Student: The target is a putative acetyltransferase from Sulfurospirillum, possibly one domain of it: MLHVKSITYERVTQQSFEKAQKFIWEQCQLHYGDKIMPERYEALQKRIAKEMSRPECCAIFIALNEKDEVVGVIALSDYDDRIEAIKGRYESKEAAEMSRCYVHEAYRRCGIGVRLFELATSFAKEKGYSMLYLHTHYFLPGGFMFWSAMGFSITLDEGGVWQTVHMERLVEQSALCYA

The starting design is a 94-residue minibinder: MKLSEEKWKKQEDIIEFLIDILIEHTGIDFELLLKDPNESEEEYERRVTANPKAAVAYRLFQRNLKPFFERQGYSPEEIKELAQRIVELGLKKQ

The two are predicted to dock like this:
Amino acid sequence: MLHVKSITYERVTQQSFEKAQKFIWEQCQLHYGDKIMPERYEALQKRIAKEMSRPECCAIFIALNEKDEVVGVIALSDYDDRIEAIKGRYESKEAAEMSRCYVHEAYRRCGIGVRLFELATSFAKEKGYSMLYLHTHYFLPGGFMFWSAMGFSITLDEGGVWQTVHMERLVEQSALCYA
Amino acid sequence: MKLSEEKWKKQEDIIEFLIDILIEHTGIDFELLLKDPNESEEEYERRVTANPKAAVAYRLFQRNLKPFFERQGYSPEEIKELAQRIVELGLKKQ
């Protein structure tokens, strides 16, 4: 058992942008392995940069250890309806998409993921979103379990090569496991 | 027929991760999820869905975990045994 009282949390700024992006890419490589192609790095960079240029709709939150190293991340953005399987299900003003939620393996089971989720959800509430949307993959079983515990419900089990599952939760659903 | 230890070990870490989150951040009471040996499945379902501290966990299992395990090829009997072990592990940690 380790103490994690040295963990700090912040919203990503221009100063922390590159550090956050590097962590996201490192985690993508660890979790997706041969399912992610190198050219997707440029696509990730461009997407993150666009999201960072829209701070009223999008945010990235990071967890930092005592050495100022990123050990956790979560991103939230307005839903852009890019995914064919669920085309038309949400409007961008209604739904925020949670994505790129990673916690460094050495820091798991210390509440960091929950704290990051709470920060992102508070942002979504502040900006007037009513729905949280995400997709994950069954080959990432920690993610699916985490989102299930956060109160997400399956809306579509798309499957396929990526084993994709789509999930949603109301922003105001914080009382899922409290009577 | 029954859940092998090999199959359980494949799921044990991620199940423990889920249980830790539920204990830390919800009001779940795993004792309420224990099935009385003399309860029918219908009686059990009625009892657990009537209690808020059990109903959310029961629905999470039915809506999220059951599909997760089915997709991995677990049989109905194996999934029932997984559910029992999840409750047992939750009781131990709670």

How does it sit?

Tutor: All structures and outcomes here are computed rather than measured, and may not reflect real binding. The target residues we discuss are numbered above 100; lower numbers are the binder's. Binder helix 1 lays I14, F17, L18, I21 and L22 across a mostly nonpolar patch around M145, F146 and A149. From helix 3, N64 hydrogen-bonds to S148 and the F152 backbone, L65 and F68 meet M145, and R71 forms a salt bridge with D157.

Student: F17 touches R109, G142 and F146, and R71 also leans on Y138. Would F17T with R71F help or hurt?

Tutor: Hurt badly, by prediction. T17 has no stable contact, while F71 meets Y138, G159 and Q163 but cannot form the salt bridge. Either loss could matter.

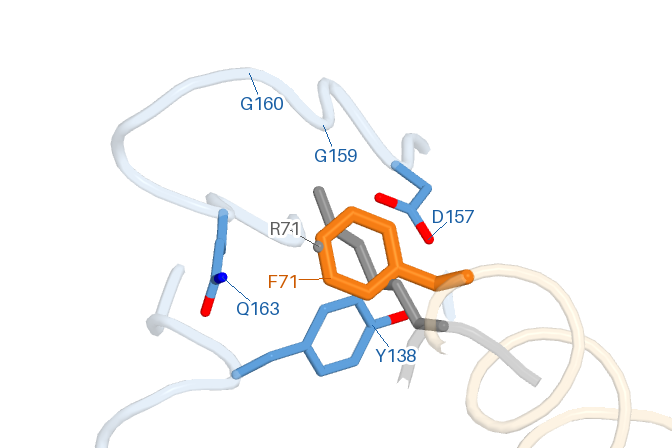
R71F near target Y138, D157 and Q163, with the old side chain gray, the new orange and target residues blue. Throughout, dashed lines are the polar contacts of just the one model drawn; the description keeps to bonds found in a majority of the models.

Student: Summarise the consequence of F17Y with L60M, where L60 rests on S148.

Tutor: Enhanced predicted binding, so this becomes the incumbent, the design we build on. Y17 keeps R109 and G142 and trades F146 for M145; M60 stays on S148. A ring with a polar tip may suit the arginine's surroundings, but either mutation could be responsible.

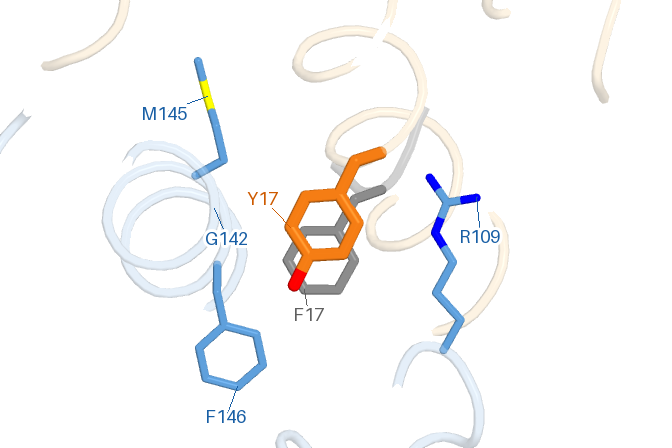
F17Y beside target R109, G142, M145 and F146.

Student: T26 grazes A149, R59 has no stable contact, and F68 touches Y138, P141, F144 and M145. How does the T26S, R59Q, F68Y mutant fare?

Tutor: About equally in the prediction, so the incumbent stays. Y68 keeps the same partners and S26 makes no lasting contact. Q59 reaches Y178 and A179, without evident net benefit.

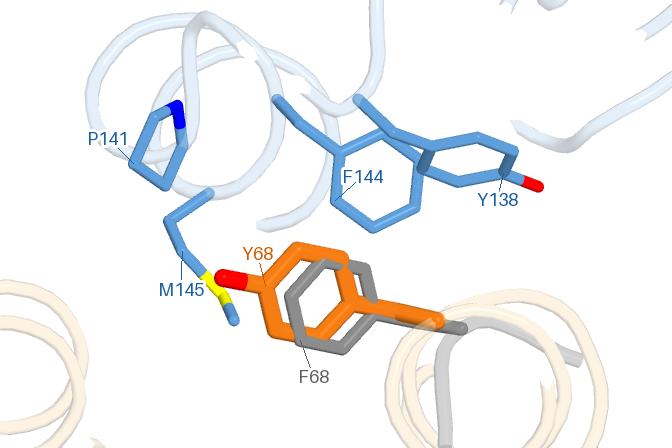
F68Y among target Y138, P141, F144 and M145.

Student: L18 touches M145, P52 touches L176 and Y178, and N64 now bonds to the I154 backbone too. Would L18F, P52M and N64D help or hurt?

Tutor: They are predicted to hurt greatly. No reliable pose emerges, so contacts cannot explain it. Possibly aspartate fails to replace the hydrogen bonds that asparagine donates.

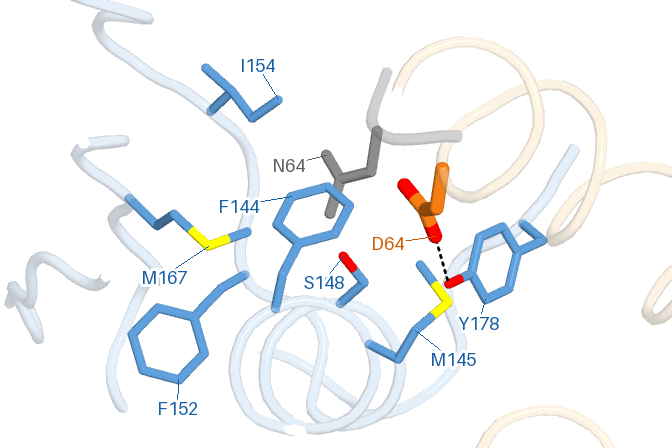
N64D near target S148, F152 and I154.

Student: Return to T26, beside A149, and F68, against Y138 and its neighbours. What follows from T26Q with F68M?

Tutor: Reduced predicted binding. Q26 hydrogen-bonds to the A149 backbone, but M68 loses P141, the pose shifts, and I14, Y17 and L22 lose contacts. A ring at 68 may help seat the binder.

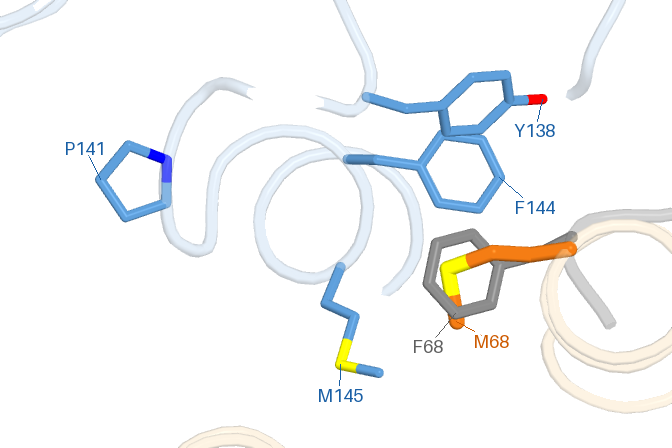
F68M among target Y138, P141, F144 and M145.

Student: I21 touches F146 and A149, and V56 touches C177. How do I21L and V56A fare together with T26Q?

Tutor: Better, by prediction, and all three carry forward. L21 keeps both partners, Q26 bonds to the A149 backbone, A56 leaves the target, and D13 gains a salt bridge with R109. Leucine's shape or the added polar contacts may help. This also casts suspicion on F68M in the previous mutant.

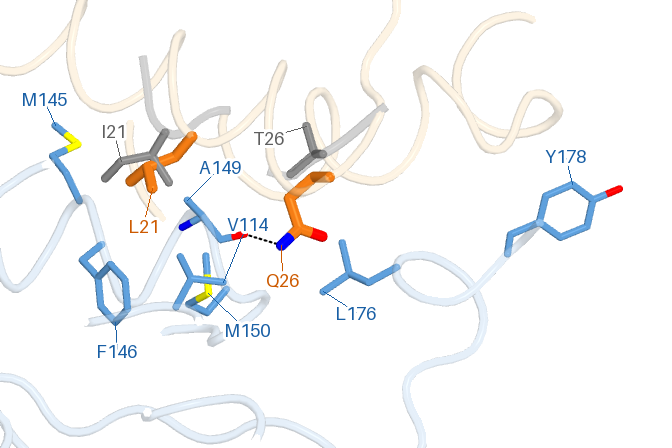
I21L and T26Q near target F146, A149 and M150.

Student: I14 rests on M145 and H25 on V114. Would I14E with H25Y help or hurt?

Tutor: Neither, really, as modelled. E14 bonds to the G142 backbone and Y25 adds E118 and M150, while L22 loses A149. Gains and losses may cancel, and the incumbent stays.

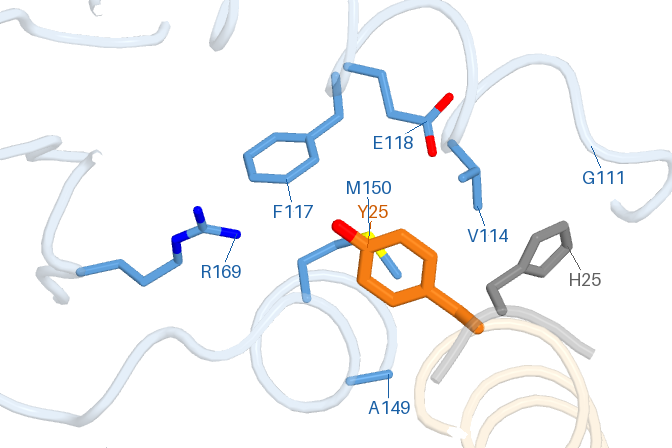
H25Y near target V114, E118 and M150.

Student: Summarise the effect of H25Y with K9A and S75T, at two positions lacking stable target contact.

Tutor: Essentially unaltered predicted binding. A9 and T75 remain uninvolved, while Y25 spreads over V114, F117, E118 and M150. Extra contact here apparently buys little.

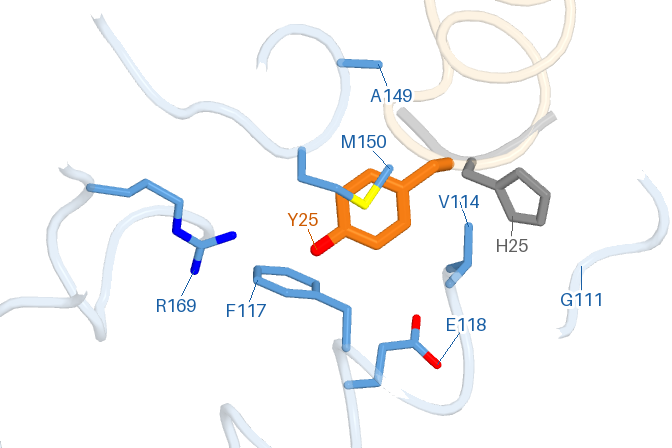
H25Y beside target V114, F117, E118 and M150.

Student: L21 sits on F146 and A149, A56 is free of the target, and N64 holds its hydrogen bonds. How do L21Q, A56S and N64M fare?

Tutor: Far worse in the prediction, with no dependable pose to inspect. Methionine cannot reproduce asparagine's bonds, and glutamine brings polarity to a greasy patch; either might be costly.

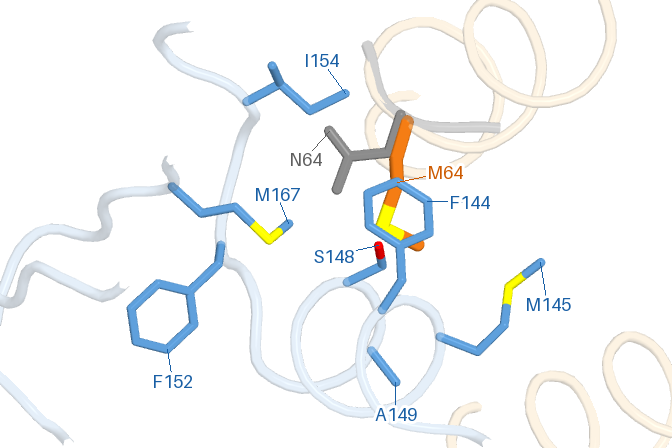
N64M, laid onto the earlier design's pose, near target S148, F152 and I154.

Student: L18 touches M145 and A149, and L65 touches M145. Would L18F with L65K help or hurt?

Tutor: Hurt severely, as computed. F18 keeps both partners, but K65 loses M145. Replacing a hydrophobic contact with a charge seems the likelier culprit.

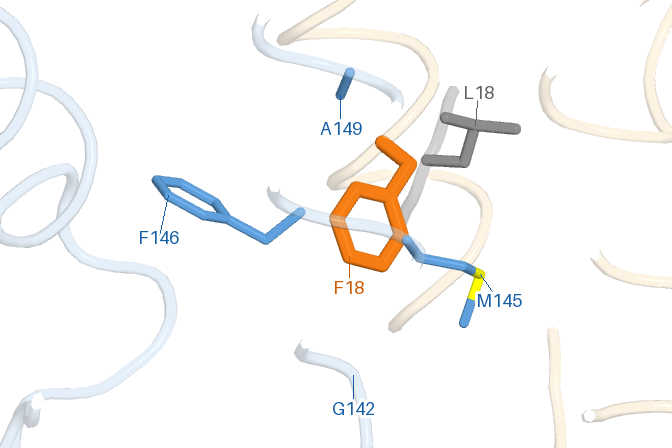
L18F near target M145, F146 and A149.

Student: M1 has no stable contact, and R63 only brushes S153 and I154. What is the consequence of M1S with R63K?

Tutor: Predicted binding is about unchanged. S1 stays uninvolved, and K63 preserves the charge and the glancing contact, so probably little is disturbed.

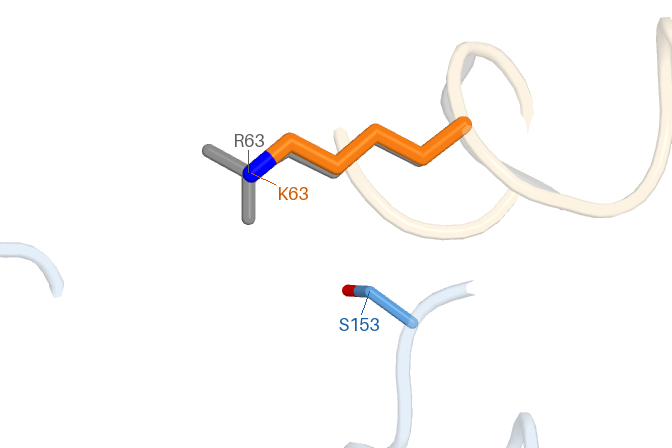
R63K beside target S153.

Student: Neither N38, in a loop, nor R46, in helix 2, engages the target. How does N38G with R46K fare?

Tutor: About equally, by prediction, presumably because the replacements do not engage it either.

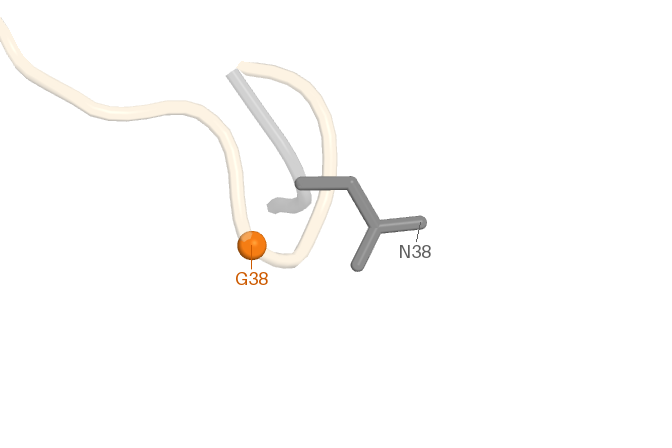
N38G, with no target residue close enough to draw.

Student: Would H25Y, at the V114 contact, help or hurt alongside K35R, at an uninvolved loop position?

Tutor: Neither is expected. Y25 touches only V114 this time, and R35 finds no partner, leaving the interface much as it is.

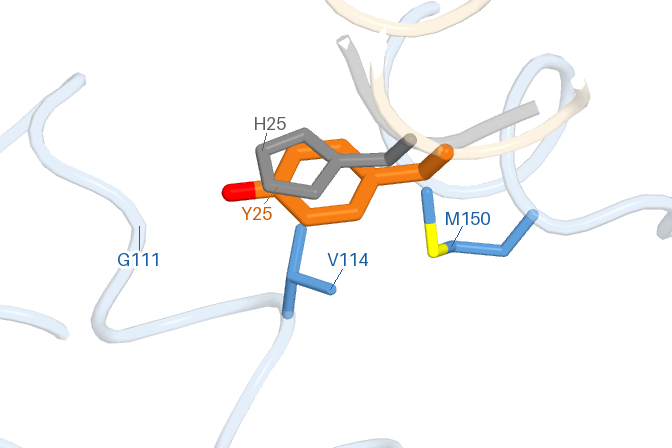
H25Y near target G111, V114 and M150.

Student: D13 pairs with R109, and the incumbent's Y17 touches R109, G142 and F146. Summarise D13L with Y17H.

Tutor: Reduced predicted binding. The salt bridge disappears, H17 retains only R109, and L22 loses A149. The missing charge, the smaller ring or both could explain it.

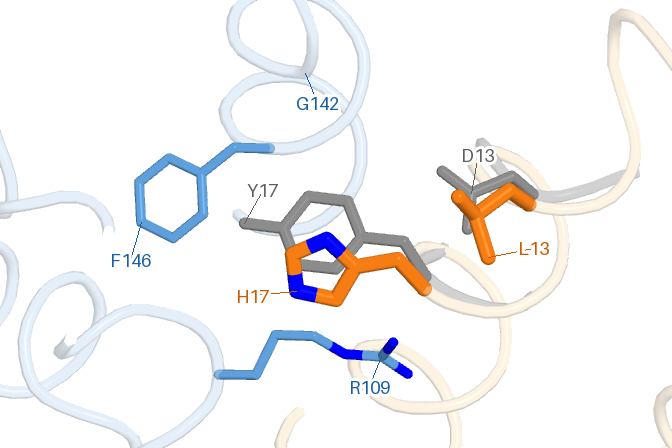
Y17H and D13L near target R109, G142 and F146.

Student: Y17 lies by R109, L18 on M145 and A149, and F68 on Y138, F144 and M145. How do Y17F, L18F and F68W fare?

Tutor: About equally as modelled, so none is kept. F17 holds R109 and F146, F18 adds S148, and W68 keeps the same partners. F18 is tolerated here, which points toward its companions in the earlier losses.

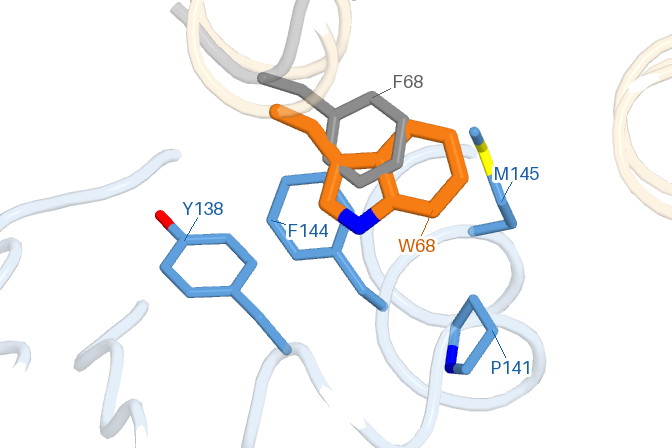
F68W among target Y138, P141, F144 and M145.

Student: H25 touches V114, while R71 meets Y138 and D157. Would H25N with R71Q help or hurt?

Tutor: Neither, really, by prediction. N25 keeps V114, and Q71 keeps Y138 without the salt bridge. That bridge looks dispensable, making F17T the stronger suspect in the first mutant.

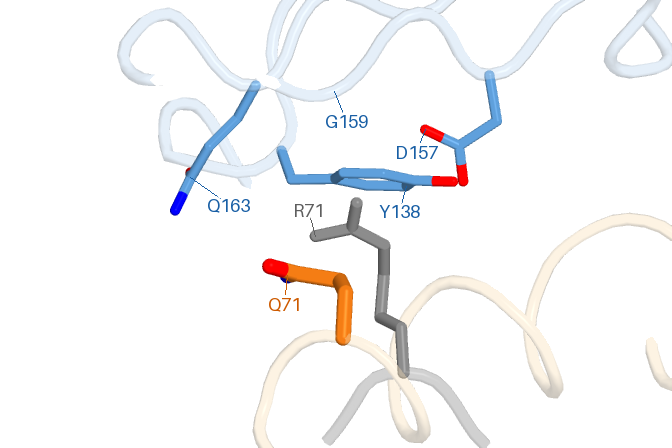
R71Q near target Y138, D157 and Q163.

Student: Which design comes out best overall?

Tutor: The one carrying F17Y, I21L, T26Q, V56A and L60M. It is predicted to bind better than the start, with a confidently modelled interface: MKLSEEKWKKQEDIIEYLIDLLIEHQGIDFELLLKDPNESEEEYERRVTANPKAAAAYRMFQRNLKPFFERQGYSPEEIKELAQRIVELGLKKQ

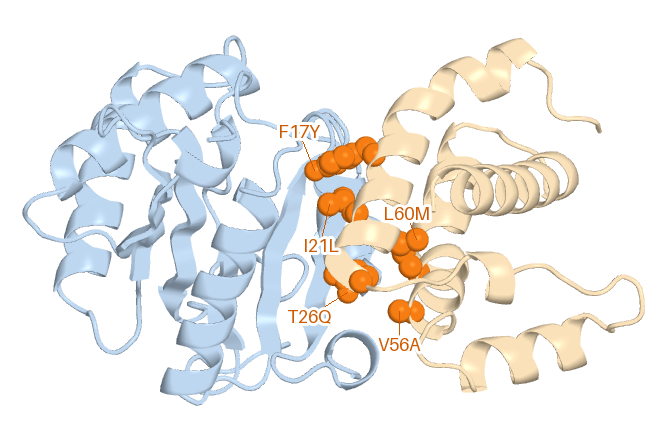
The final complex, with the target pale blue, the binder pale orange and side chains that differ from the start as orange spheres.

Student: What does this target want from a binder?

Tutor: The predictions favor hydrophobic cover over target M145, F146 and A149, supplied by binder positions 18, 21, 22 and 65. They favor tyrosine or phenylalanine at 17, an aromatic ring at 68, and asparagine at 64, bonding to S148 and the nearby backbone. L21, Q26 and M60 belong to improved designs, as does the pairing of D13 with R109, though none is tested alone. Positions 25 and 71 appear more forgiving.

They argue against threonine or histidine at 17, glutamine at 21, lysine at 65, methionine at 68, and replacing N64. Each warning is an inference from mutations made in combination.